# Side-chain changes in a minibinder against a DUF995 domain-containing protein

The target is a DUF995 domain-containing protein from Comamonadaceae.

Target sequence: MFTRYAISALLCIAAVPAVSEESAPVQSRVFLSKAEIETTLIGKPIISSNLSTGMVSRWQFYSDGRVDFVNQSGPGKASGKWVLNPDGSMCVTMISRTGCRYWFRNEKDGGIANAQTREPNAPTVAEIRFE

Starting binder sequence: DFDFGFDWDNTFFPEELLAFARQTGDPELKRELLRIVIRFQRGEISDEEKQRLLDRAFRRFERRQRRRRRR

Computed backbone of the complex, before any changes:
Amino acid sequence: MFTRYAISALLCIAAVPAVSEESAPVQSRVFLSKAEIETTLIGKPIISSNLSTGMVSRWQFYSDGRVDFVNQSGPGKASGKWVLNPDGSMCVTMISRTGCRYWFRNEKDGGIANAQTREPNAPTVAEIRFE
Amino acid sequence: DFDFGFDWDNTFFPEELLAFARQTGDPELKRELLRIVIRFQRGEISDEEKQRLLDRAFRRFERRQRRRRRR
Repeated sequence: MFTRYAISALLCIAAVPAVSEESAPVQSRVFLSKAEIETTLIGKPIISSNLSTGMVSRWQFYSDGRVDFVNQSGPGKASGKWVLNPDGSMCVTMISRTGCRYWFRNEKDGGIANAQTREPNAPTVAEIRFE
Repeated sequence: DFDFGFDWDNTFFPEELLAFARQTGDPELKRELLRIVIRFQRGEISDEEKQRLLDRAFRRFERRQRRRRRR
């Protein structure tokens, strides 16, 4: 008796949490290739707005593999190294720590942004503009 | 995936650095990071010196982790 009712209750609970997927709209994204990233981003200063933290920062990716970072929301700057992988990921190493992102263009407005994966619905980490 | 609080555009916030050190359970890293952050906030070290000291602290941490794996 009790075992059969418990299974039914679990199914009802599981159906409710699935509604949260509408919190961020999915945008049409065109991920940049390694070559497109080189043409678009390398050598040009960019202003990055991190959507989860609100941090605004200035980045410059140099053709020799160096990168400079300046916080524009407060004090602080840093430098490091970047690499582009064949799959289009860019990995930045600072303070012996490495993080990687994929760059994409939003087809709706042409804006450039990045995410941690190539999944079309992956959260946007940062949006950029050129100075 | 173990980059919690360690993102290349917010890497240097004190809360994120200390959260990482707590997750690793490495008390020497925690002490080094706390000292570096306090000295920077007091104006005792430049951004360049802070970055150099952070890099050194993480290199020492990585060496300790390698020694543990070899055992």

All structures, and all judgments of whether a change strengthens, weakens or preserves binding, are computed rather than measured.

## Binder contacts around target R97 and M55

Round 1 combines D3E, F6I and Q51K, and with them the binder is predicted to attach far less firmly than the starting design, which remains the baseline. Originally, binder D3 forms a salt bridge with target R97, F6 lies against target I95 and R97, and Q51 hydrogen-bonds to the backbone of target S79. The variant has no reliable pose, so the loss cannot be traced to one change.

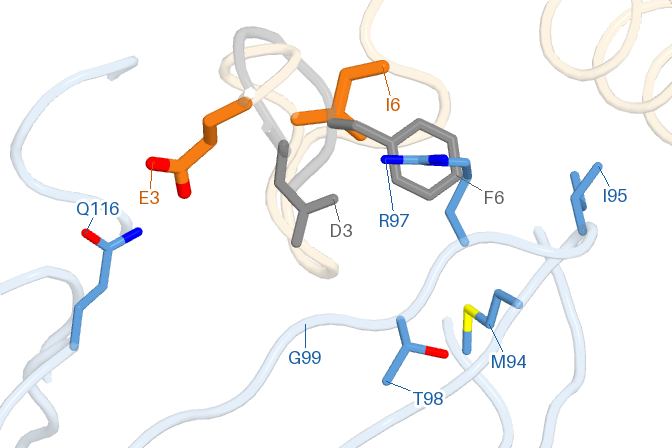
F6I and D3E near target I95, R97 and T98, with old side chains gray, new ones orange and target residues blue. Only one of the repeated predictions is pictured each time, with dashes for its possible hydrogen bonds; the text counts only contacts that most of the models share.

In round 2, modeling suggests that F13N, K30V and F58W together greatly loosen binding. Binder F13 rests on target M55 and F58 on target I95 and R97, while K30 makes no lasting contact. A polar asparagine or a bulkier tryptophan might suit these greasy surfaces poorly, but no dependable complex emerges to confirm either idea.

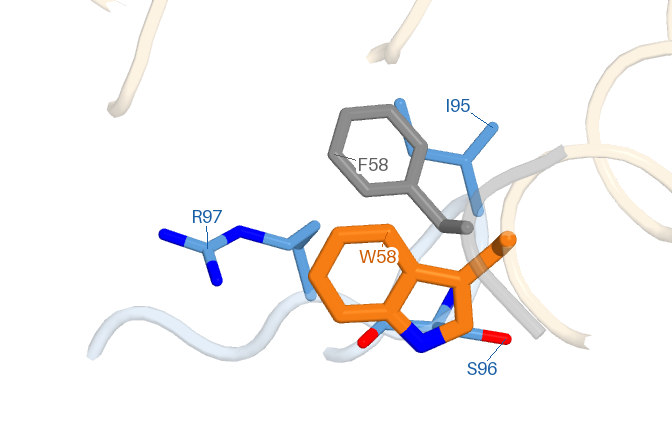
F58W laid onto the earlier pose, beside target I95, S96 and R97.

The round 3 variant, with F13W, F20S and R59N, shows much weaker predicted binding. It enlarges the ring facing target M55, removes the ring against target R97 and replaces an arginine that only grazes target S96. Its placement is too uncertain to separate these effects.

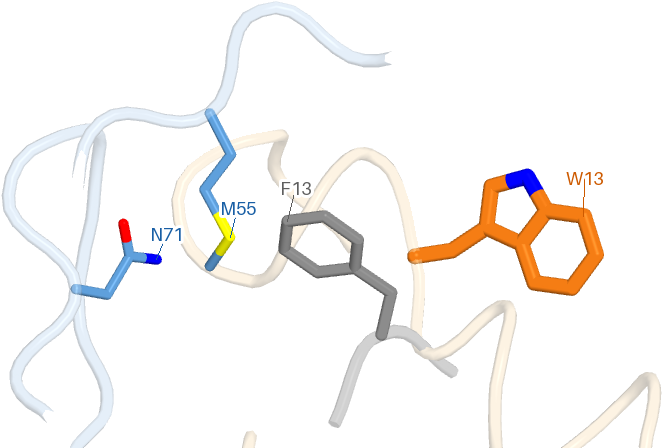
F13W laid onto the earlier pose, near target M55 and N71.

Carrying F6Y, N10H and F13L in round 4, the binder is expected to hold far less firmly. The changes alter the side chains lying on target I95, R97 and M55, along with binder N10, which skims target N50, T53 and M55. Without a trustworthy pose, the cause is unresolved.

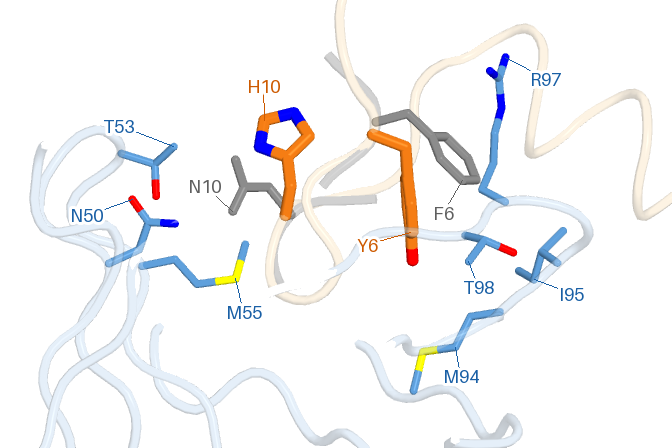
F6Y and N10H near target N50, T53, M55, I95 and R97.

For round 5, the calculation indicates that F6M, D9A and Q51D sharply weaken binding. Binder D9 hydrogen-bonds to target N50 and pairs with target R101, and alanine can do neither. That is a plausible cost, but the ring at position 6 and the amide at 51 also disappear, and the new contacts cannot be assigned. The starting design is still the baseline.

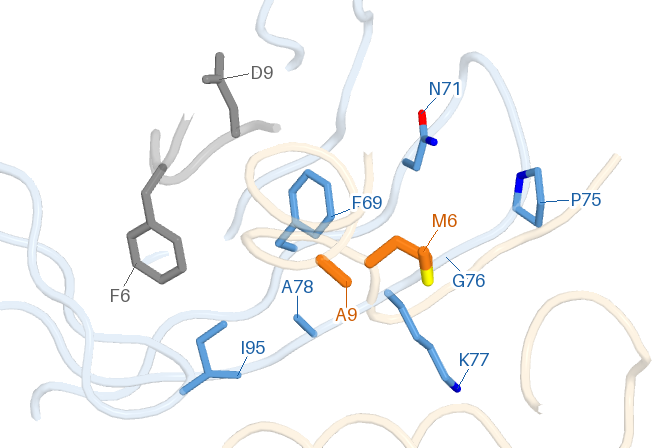
D9A and F6M laid onto the earlier pose, with target F69, N71, A78 and I95.

Round 6 tests E62D, which shows greatly improved predicted binding and becomes the baseline. In the binder's fourth helix, glutamate only brushes target R97, whereas aspartate forms a salt bridge with it. The charge is the same, so the shorter side chain probably positions its carboxylate better. Binder F13 also gains contact with target T53.

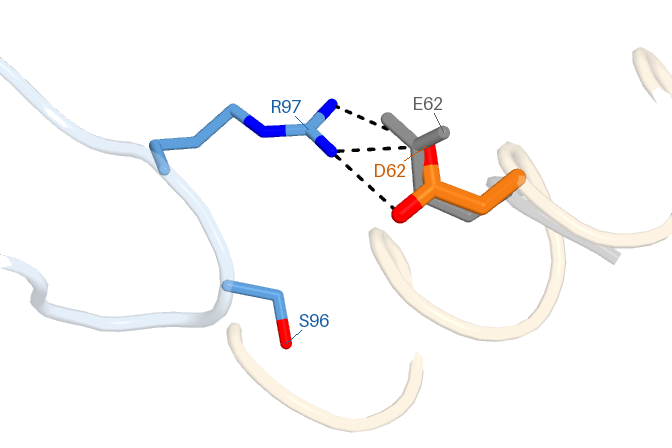
E62D beside target S96 and R97.

## The binder's first helix and its neighbors

With W8R in round 7, the binder is predicted to attach far less firmly. Binder W8 nestles among target W59, F61, M90, V92, R101 and W103 and hydrogen-bonds to the backbone of target G99. Arginine yields no credible pose, probably because a flexible cation cannot replace a broad ring in a largely hydrophobic site that already includes an arginine.

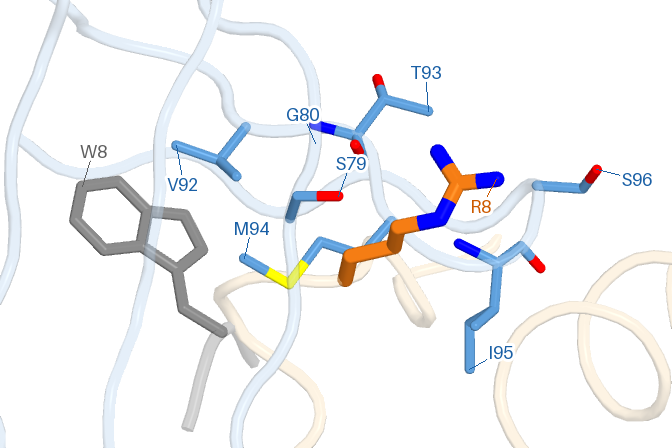
W8R laid onto the earlier pose, near target V92, M94 and I95.

In round 8, the model suggests that E15A loosens binding. Neither residue at this position in the binder's second helix touches the target consistently, so the contacts do not explain the decline.

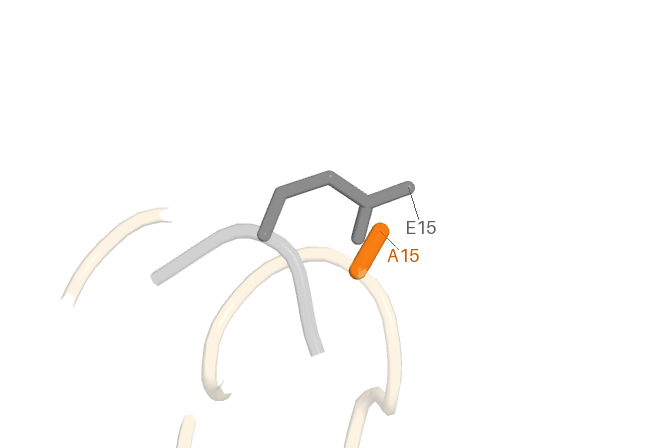
E15A, with no target residue close enough to be drawn.

The F12L variant of round 9 shows essentially unchanged predicted binding and is not retained. Phenylalanine lies on target F69 and A78; leucine keeps both and adds target W59 and M94. Binder F13 gains target F69 and N71 but loses target T53, among other shifts. An aliphatic side chain apparently serves about as well as a ring here.

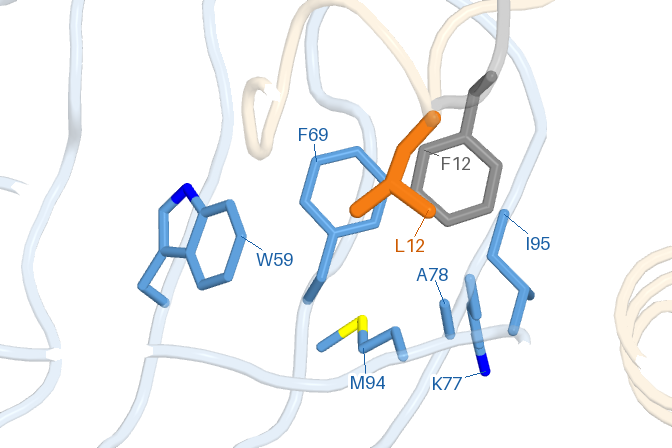
F12L among target W59, F69, A78 and M94.

Carrying F13D alone in round 10, the binder is expected to attach much less firmly. Its loop phenylalanine covers target T53 and M55, and the aspartate variant cannot be placed with confidence. Losing that nonpolar cover seems costly with the surrounding binder residues as they stand.

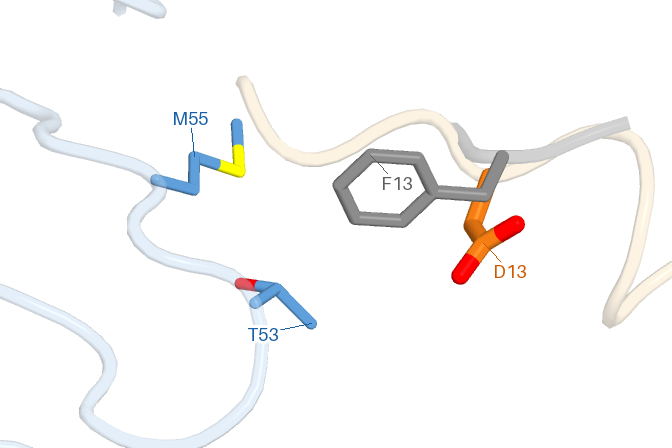
F13D laid onto the earlier pose, beside target T53 and M55.

## Binder contacts around target I95 and F69

In round 11, modeling indicates that N10D, E48D and D55E together weaken binding. Binder D55 hydrogen-bonds to both the side chain and the backbone of target S96. The longer glutamate still touches target I95 but loses those bonds, a likely contributor that is not tested alone. Binder position 48 also loses its faint contact with target K77, while position 10 stays clear of the target.

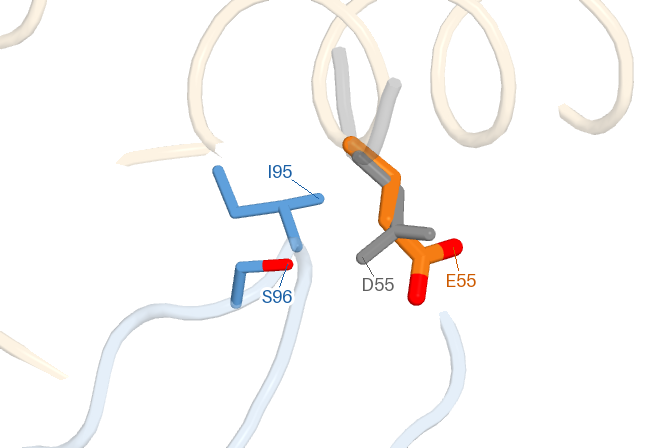
D55E beside target I95 and S96.

The round 12 variant, combining D3W, F12L and L54I, shows greatly reduced predicted binding. Binder position 3 has no stable contact before or after, and I54 meets target I95 as leucine did. However, L12 no longer engages the target, binder F6 leaves target I95, and binder F13 leaves target T53, although binder D7 gains a hydrogen bond to target N50. Since F12L alone is neutral, its companions or the combination probably unsettle the fit. The round 6 design remains the baseline.

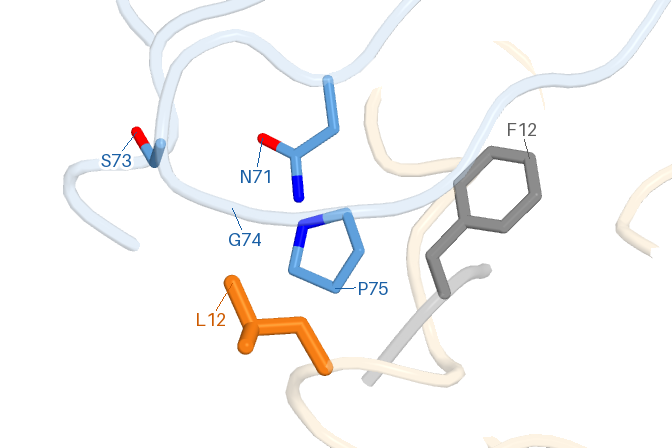
F12L near target N71, S73, G74 and P75, with the old binder laid onto the new pose.

Given F12L, F13D and F20Y in round 13, the binder is predicted to attach more firmly, and all three changes enter the baseline. Binder L12 keeps target F69, leaves A78 and reaches target M55, N71, G76 and K77. Binder D13 still touches target M55, and Y20 lies against target R97, which phenylalanine only grazed. Binder T11, E16 and Q51 pick up target A78, T53 and I95, respectively. F12L alone is neutral and F13D alone is harmful, so the gain may come from tyrosine or from joint repacking.

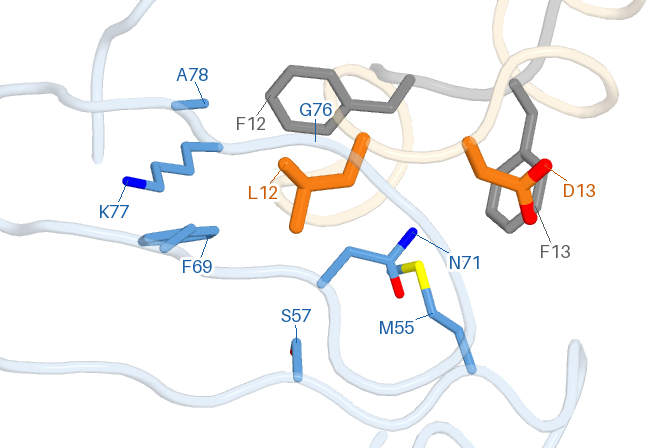
F12L and F13D near target M55, F69, N71, G76 and K77.

In round 14, the modeled complex suggests that F6Y, L33V and K50R tighten binding, and this variant becomes the baseline. Binder Y6 keeps target R97 but gives up I95, while binder positions 33 and 50 make no regular target contact before or after. Binder L12 trades target M55 for V70, binder F40 gains target P75, and the contacts of binder T11 with target A78 and binder Q51 with target I95 lapse. These shifts offer no clear cause, and F6Y also appears in the weaker round 4 variant.

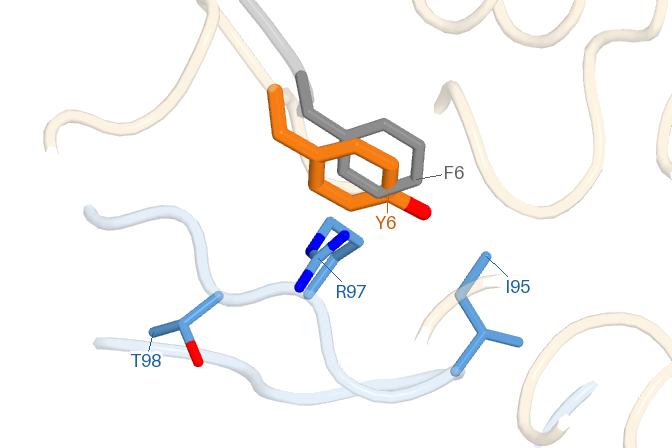
F6Y beside target I95, R97 and T98.

## Binder contacts around target W59 and R101

The round 15 variant, with Y6H, W8M and D62L, shows far weaker predicted binding and is dropped. It alters the ring on target R97, removes the tryptophan that hydrogen-bonds to target G99, and eliminates the salt bridge to target R97. No convincing pose results. The loss agrees with rounds 6 and 7, though the share of each change is unknown.

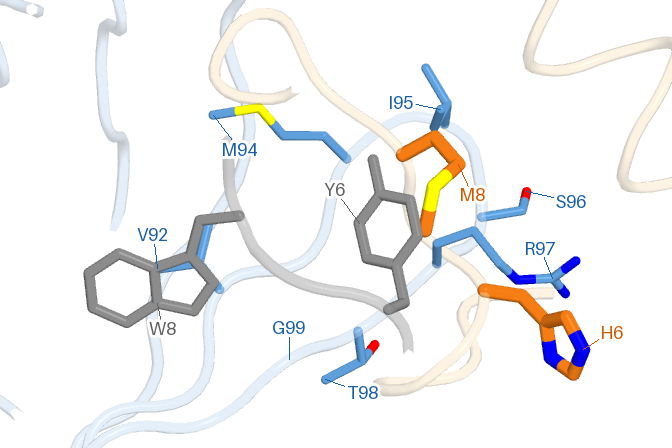
W8M and Y6H laid onto the earlier pose, near target V92, I95, R97 and G99.

With D9L, L17F and D55T in round 16, the binder is expected to attach far less firmly, and the baseline stands. Leucine cannot reproduce the polar bonds of binder D9 to target N50 and R101, and threonine may not replace those of binder D55 to target S96. Binder L17 only skims target I95. The pose is again uncertain, so these explanations remain tentative.

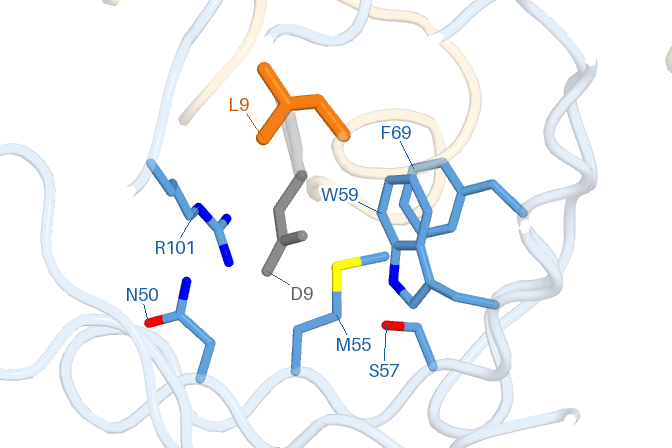
D9L laid onto the earlier pose, near target N50, M55, W59 and R101.

## The interface as a whole

The best design is that of round 14, carrying F6Y, F12L, F13D, F20Y, L33V, K50R and E62D. It is predicted to bind far better than the start, with a confidently modeled interface.

Final binder sequence: DFDFGYDWDNTLDPEELLAYARQTGDPELKREVLRIVIRFQRGEISDEERQRLLDRAFRRFDRRQRRRRRR

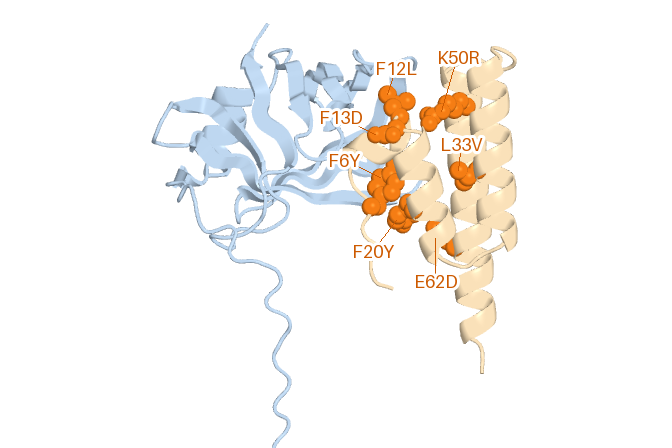
The final complex, with the target pale blue, the binder pale orange and side chains that differ from the start as orange spheres.

The predictions favor tryptophan at binder position 8, in the hydrophobic site around target W59, F61 and W103, and aspartate at 62, paired with target R97. Single changes support both. The preferred model also places aromatic binder residues 6, 20 and 58 against target R97, a nonpolar residue 12 on target F69, and binder L54 on target I95. Its polar contacts join binder D7 and D9 to target R101, D9 to target N50, and binder D47, Q51 and D55 to the backbone of target K77, S79 and S96, respectively.

The predictions argue against a cation at binder position 8, alanine at 15, and aspartate at 13 without accompanying changes. Less directly, since the evidence comes from combined changes, they discourage replacing binder D9 or D55.